# Tuning a minibinder against pantoate kinase

The target is pantoate kinase from Methanomassiliicoccales.

Target sequence: MIAAFCPGHITCFFHPVRSYDPMQAGSRGVGIKLSKGAKVSLEERSDDKIITIMDGTECDCGITKAAIREIDRTRGYNVIIENDLPVGQGFGMSAAGSLAAALCACEAAGKGIEEAFGAAHRSEIAGGGGYGDVSGIRGRSHVPIRSIAGLPPFGKVINSGLRMKNVTVAVLGTPLNTGDTLSNKETVAKIQEYGSRMVTDFIERSSIELLFDYSKEFSEAIGLETQEMKKALSELRKEGNAGMCMLGHSIFTDLSVKKTKEILGDDVLITECHSVGSLPRIVRKS

Starting binder sequence: MKKFKTKKEADDYIDYLQDQADEYVIINEFADEPAKDIEKTPKAFFKAINEFLDLSDGLSDKDHIKLAEEFAPILEKYIDILEELAKKLN

In silico complex, binder last:
Amino acid sequence: MIAAFCPGHITCFFHPVRSYDPMQAGSRGVGIKLSKGAKVSLEERSDDKIITIMDGTECDCGITKAAIREIDRTRGYNVIIENDLPVGQGFGMSAAGSLAAALCACEAAGKGIEEAFGAAHRSEIAGGGGYGDVSGIRGRSHVPIRSIAGLPPFGKVINSGLRMKNVTVAVLGTPLNTGDTLSNKETVAKIQEYGSRMVTDFIERSSIELLFDYSKEFSEAIGLETQEMKKALSELRKEGNAGMCMLGHSIFTDLSVKKTKEILGDDVLITECHSVGSLPRIVRKS
Amino acid sequence: MKKFKTKKEADDYIDYLQDQADEYVIINEFADEPAKDIEKTPKAFFKAINEFLDLSDGLSDKDHIKLAEEFAPILEKYIDILEELAKKLN
């Protein structure tokens, strides 16, 4: 049995970059790597099947299976995925799970971590398009700046040198459908306009203050905030800083879990995180 | 005692210590018999990290480096405790 952990990742502002070569595709953006993420265990099977169990329930998990198969074309695996945070809420949990699984398969096959990043990224692009979570996680930065989309030798992640003491996340509604969101031409045009300018400016000057200022400006401009989200962000901003996790029905804040619960209520799913600069890693090999 | 030539070198070392603390916590979660009392040490470590970040805000590079040099041995002490605990898990 081999097990790995991969940090989650949120995006504060961004714009997608499409390409026929998935190693040049993804996004430019500014994100935060999270202390919470995906734990994945691989156990070899006697047959050639890949069976994925996510949070106790067997799932299709096609992106994860594809990433493993790129690395190991023949062996079968039981894949146990345990998520610290909800899937589909802008926390990068699909990328974290796929990357942790790919890293386990690489360990079993005697391959290196760069093959795991490649397999996970190509599978994410093929399965959902446009996301930069794998590239953000690959950066050894608490607040990675995806300055060029994709992975090396094409993509580039700049270490901002910034970190977040506390990153409290809260889920406010049902997941957004990322495919539907990114197919709206007017929304995509605003994402491109604001994201391109903000990322370029953030490369030249970066601070935690600017991160939150641009997160606010971005989410307001692109028009994806629900009324519930607008209210939550407004109340949190009376006490601290807050932003929308792209593209989730969720928010992040520098306020404590206690203060966040006082503002949003006890019935909201709220999780305490801190920022990390670490890469995905093997945590057990037996 | 660690000495740093630049603010970046100091921050990279503090980040390295944080990576070690995060790894030990995760290793415990994957152990056959997880240690029940390990939570206390990571909590103290992250409290020390947060205090360093608070005190270093707005400092010159020189003063930031000096503060990091004062905090590094404190953080290293917690890492040593986590290493001892991890040895008992494996």

All structures and effects on binding described here are computed by a model, not measured.

## The loop and its flanking helices

What does D32E+D54Y do to the starting design, the first baseline? The predicted effect is strongly negative, so the baseline stays. The binder's Asp32, in a loop, forms a salt bridge with the target's Arg284, and Asp54 on helix 2 forms another with the target's Lys165. The variant cannot be placed on the target with confidence. Glutamate keeps its charge whereas tyrosine does not, which makes position 54 the likelier culprit, but this step does not separate the two.

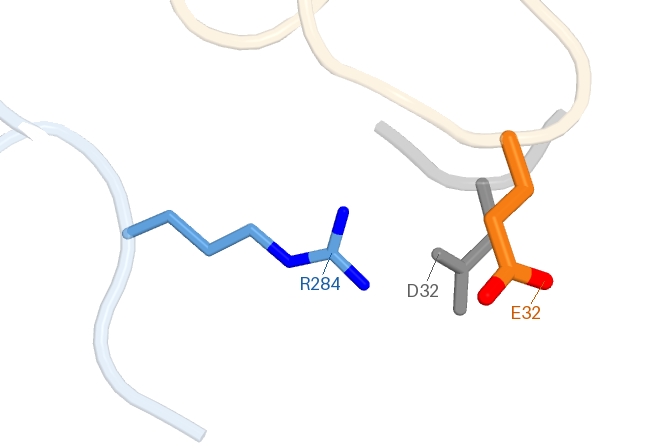
D32E near the target's Arg284, with the variant laid onto the baseline's pose, the old side chain in gray, the new one in orange and the target residue in blue. In every panel, a dashed line is a polar contact in that particular model; the discussion ignores those that don't recur across predictions.

How does E29K, on helix 1, fare? It is predicted to diminish binding and is not kept. The binder's Glu29 lies against the target's Lys39 and forms a salt bridge with it. The lysine variant has no reliable pose, plausibly because an attractive pair becomes two positive charges.

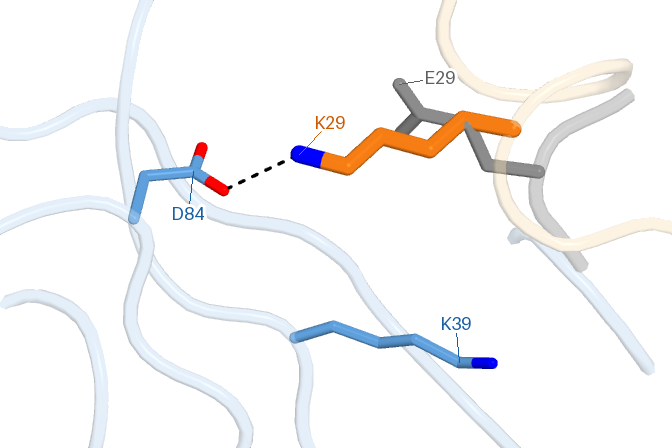
E29K with the target's Lys39 and Asp84.

What about E23F, on the same helix? The modelled interaction gets much stronger, and this variant becomes the baseline. The binder's Glu23 rests against the target's Arg281 without forming a salt bridge. Phe23 keeps that contact and also reaches the target's Val283. An aromatic ring can lie along an arginine side chain and cover a nearby valine, so this site appears to reward nonpolar surface more than an opposite charge.

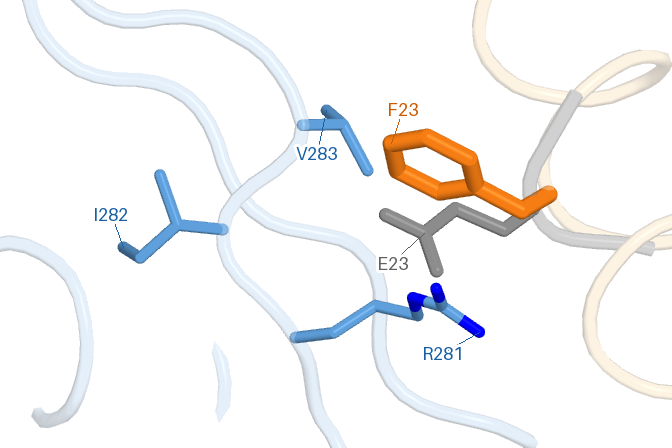
E23F with the target's Arg281, Ile282 and Val283.

## Around the target's Arg163 and Phe5

What comes of D12E+I49L? The pair is predicted to be beneficial, and both mutations are carried forward. Binder position 12, on helix 1, has no lasting contact with the target in either form, and position 49, on helix 2, only grazes the target's Arg163 before and after. Elsewhere, the binder's Ile27 now settles against the target's Val283. A small shift in how the helices sit could explain the gain, but neither mutation can be credited alone.

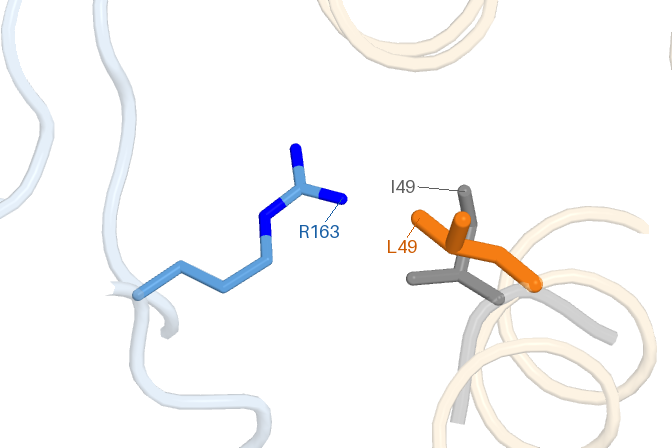
I49L beside the target's Arg163.

How does the design respond to D15V+F46K? It underperforms badly in silico, and the baseline is unchanged. The binder's Asp15, on helix 1, hydrogen-bonds to the target's His142 and forms a salt bridge with its Arg163, while Phe46 on helix 2 leans on the target's His274. The variant finds no convincing pose. Valine cannot supply those polar bonds, and lysine replaces a flat ring with a flexible, charged chain, so either mutation could be responsible.

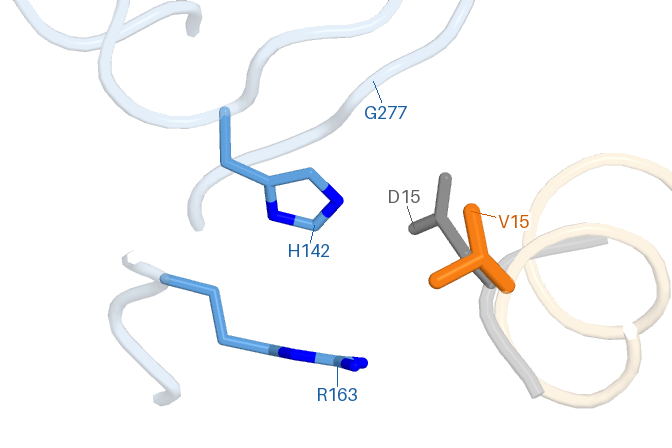
D15V with the target's His142, Arg163 and Gly277.

What happens with I14D+I26F, both on helix 1? This step is predicted to be highly deleterious and is dropped. The binder's Ile14 only brushes the target's Arg163, but Ile26 sits on a hydrophobic patch formed by the target's Phe5 and Val283. The variant's placement is too uncertain to show new contacts. Phenylalanine may be too bulky for the patch, and a charge at position 14 may disturb the binder's own packing.

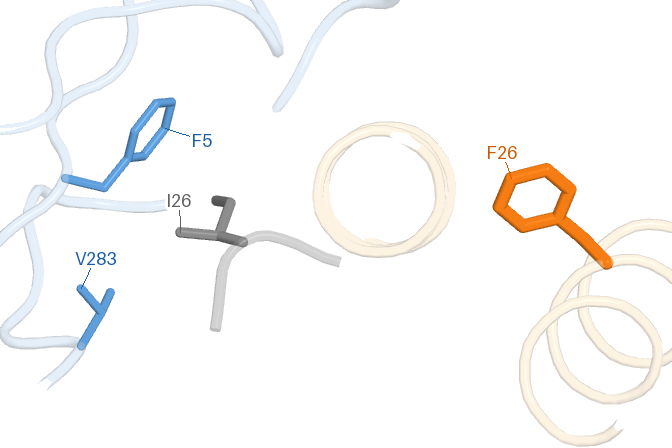
I26F with the target's Phe5 and Val283, the variant laid onto the baseline's pose.

## Helix 2 and the target's His274

What is the effect of L55K+D57E? It is predicted to be neutral, so the baseline stands. Binder position 55 lies on helix 2 and position 57 in the loop after it. Neither engages the target steadily before or after mutation, which fits the lack of change.

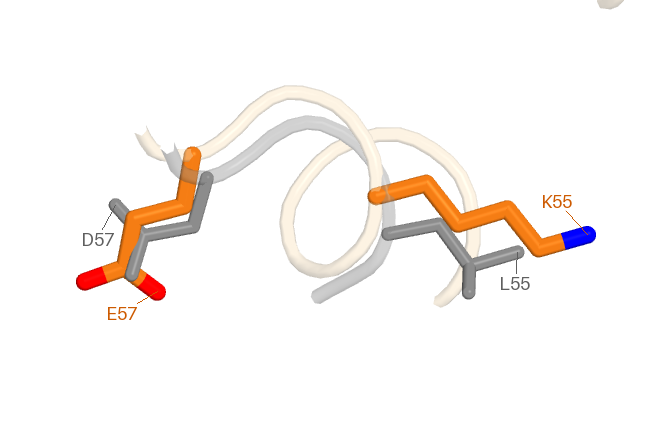
L55K+D57E, with no target residue near enough to draw.

And F46H+L49Q, both on helix 2? The modelled interaction gets weaker, and the pair is set aside. The binder's His46 still rests on the target's His274, as Phe46 does, and Gln49 skims the target's Arg163 just as Leu49 does. The contacts therefore do not explain the loss. Both mutations make hydrophobic side chains more polar, which might make the same packing less favorable.

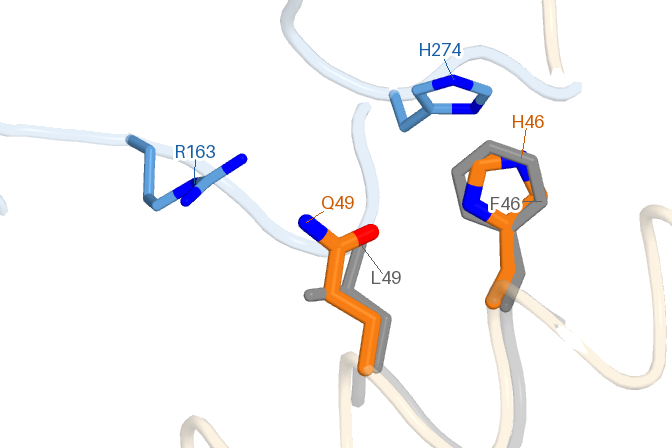
F46H+L49Q with the target's Arg163 and His274.

What does P42A do? Its predicted effect is strongly negative, and the baseline is retained. Neither proline nor alanine at this helix 2 position keeps a contact with the target, although the binder's Gln18 loses a hydrogen bond to the target's Arg163. Proline restricts the backbone, so the effect may be indirect, but the contacts at position 42 offer no explanation.

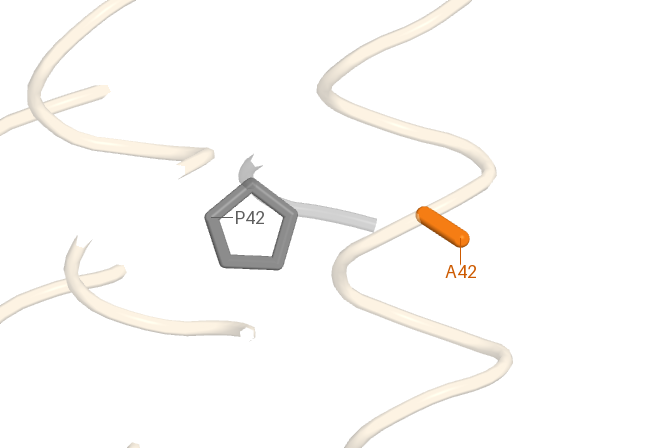
P42A, with the old binder laid onto the new pose and no target residue near enough to draw.

How does F30L+F46T compare with the baseline? It underperforms in silico and is not adopted. The binder's Phe30, on helix 1, covers the target's Ala3, Lys39 and Val283, whereas Leu30 no longer reaches Ala3. Thr46 gives up the packing against the target's His274. The binder's Gln18 also trades its hydrogen bond to the backbone of the target's Ser275 for one to His274, and its Gln20 gains one to the target's Arg281. These new bonds apparently do not make up for the surface that the aromatic rings cover.

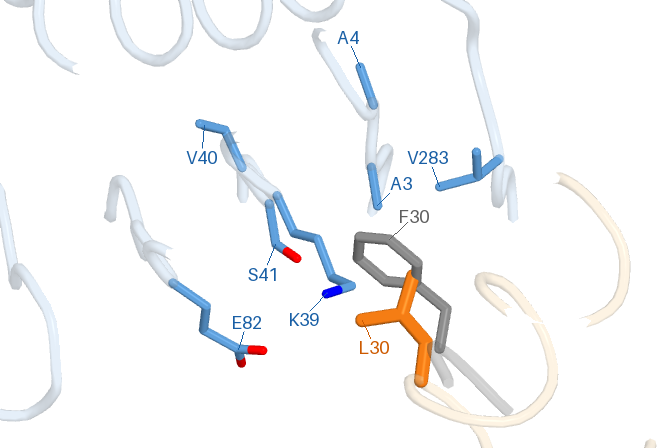
F30L among target residues including Ala3, Lys39 and Val283.

## The binding face of helix 1

What follows from Q18H+E29Q? It is predicted to diminish binding sharply, so neither mutation stays. The binder's Gln18 hydrogen-bonds to the target's Arg163 and to the backbone of its Ser275. His18 keeps the Arg163 bond but swaps Ser275 for His274. Gln29 hydrogen-bonds to the target's Lys39, in place of the salt bridge and packing of Glu29. Together with E29K, this suggests that a negative charge matters at position 29, though the lost backbone bond may contribute too.

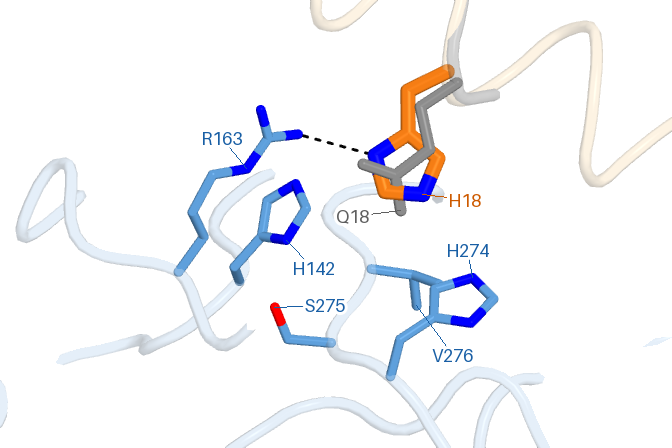
Q18H with the target's His142, Arg163, His274, Ser275 and Val276.

What if D15V+I26F are combined? The modelled interaction gets far weaker, and the baseline holds. These mutations remove the aspartate that binds the target's His142 and Arg163, and enlarge the side chain on its Phe5 and Val283. No dependable pose emerges. Each mutation has now fared poorly with different partners, which casts suspicion on both without isolating either.

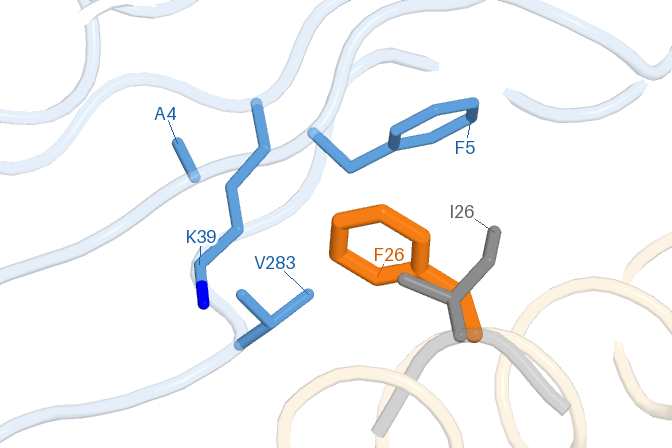
I26F with the target's Ala4, Phe5, Lys39 and Val283.

## The periphery and the target's Lys165

What does D57E do by itself? The modelled interaction is essentially unchanged, and the mutation is not taken up. This binder loop position makes no steady contact with the target as either aspartate or glutamate, and its charge is preserved.

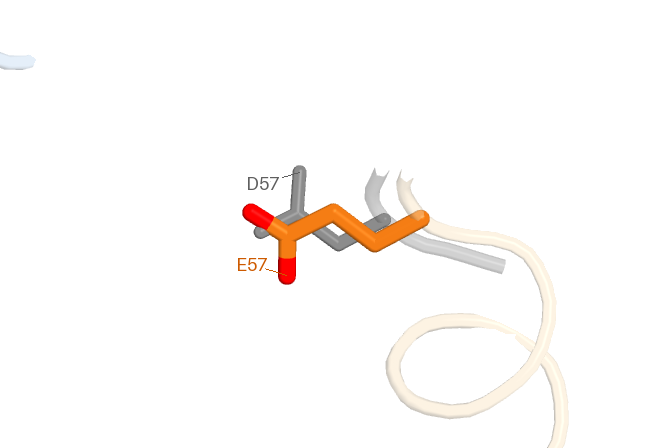
D57E, with no target residue close enough to show.

How does P42A+L55K perform? It is predicted to boost binding and becomes the baseline. Neither helix 2 position holds a contact with the target, before or after. Elsewhere, the binder's Asp32 loses its salt bridge to the target's Arg284, and its Glu29 comes near the like-charged Asp84 of the target, so the contacts do not account for the gain. P42A alone is predicted to be highly deleterious and L55K with D57E neutral, which suggests that these modelled effects do not simply add up.

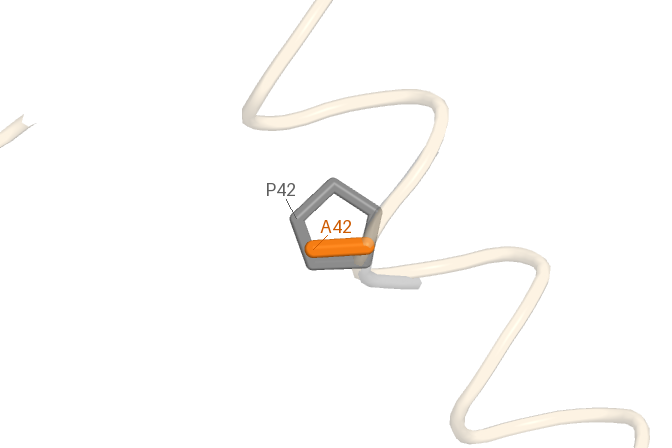
P42A, with no target residue in drawing range.

Where does D32E+N50S leave the design? The step is predicted to be neutral, and the baseline remains. The binder's Asp32 now only grazes the target's Lys285, and Glu32 has no stable contact, so there seems little to lose in the loop. On helix 2, Asn50 lies against the target's Lys165, while Ser50 hydrogen-bonds to it, perhaps an even exchange.

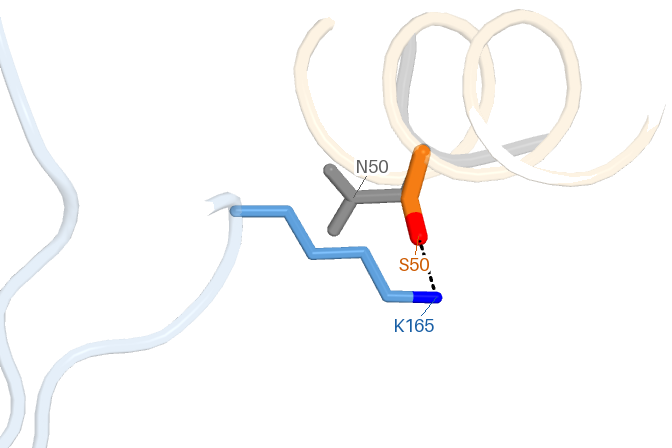
N50S beside the target's Lys165.

What is the result of D19Y+N50E? It is predicted to be strongly deleterious and is discarded. The binder's Asp19, on helix 1, sits against the target's Ser278 and makes a backbone hydrogen bond with its Arg281, while Asn50 touches the target's Lys165. The variant cannot be positioned reliably. Glutamate near a lysine looks chemically reasonable, so crowding by the large tyrosine is the more natural guess, though neither mutation is tested alone.

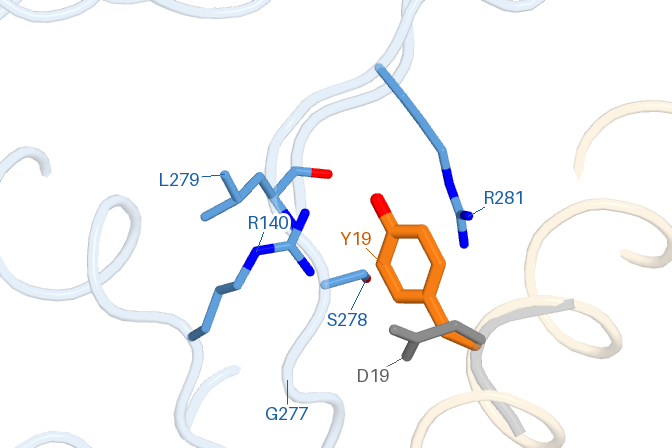
D19Y with target residues including Arg140, Ser278 and Arg281, the variant laid onto the baseline's pose.

## The whole interface

Which design ranks highest overall? It carries D12E+E23F+P42A+I49L+L55K and far outperforms the starting design in silico, with a confidently predicted interface.

Final binder sequence: MKKFKTKKEADEYIDYLQDQADFYVIINEFADEPAKDIEKTAKAFFKALNEFLDKSDGLSDKDHIKLAEEFAPILEKYIDILEELAKKLN

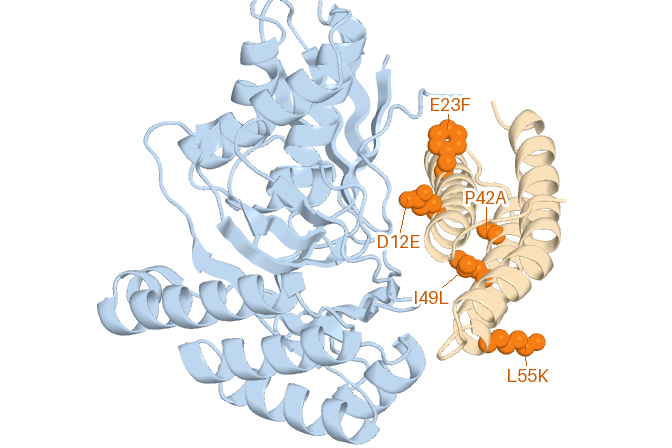
The final complex, with the target in pale blue, the binder in pale orange and the side chains that differ from the start as orange spheres.

What does this target want from a binder? The predictions favor a hydrophobic stripe along helix 1. In the final model, the binder's Phe23 lies on the target's Arg281, Ile26 on its Phe5 and Val283, Ile27 on its Val283, and Phe30 across its Ala3, Lys39 and Val283. The ring at position 23 has the clearest support, since that mutation alone gives a large predicted gain.

Around the stripe, the predictions favor acidic and polar side chains facing the target's basic residues and histidines. The binder's Asp15, Glu29 and Asp54 pair with the target's Arg163, Lys39 and Lys165 respectively, and the binder's Gln18, Asp19 and Asp22 add hydrogen bonds. On helix 2, the favored designs keep Phe46 against the target's His274, Leu53 against its Arg163, and a small polar residue at position 50.

The predictions argue against a positive charge at position 29. Less firmly, because the evidence comes from paired mutations, they also disfavor removing the acids at 15, 29 or 54, placing bulky rings at 19 or 26, and replacing the phenylalanines at 30 and 46 with smaller or more polar side chains.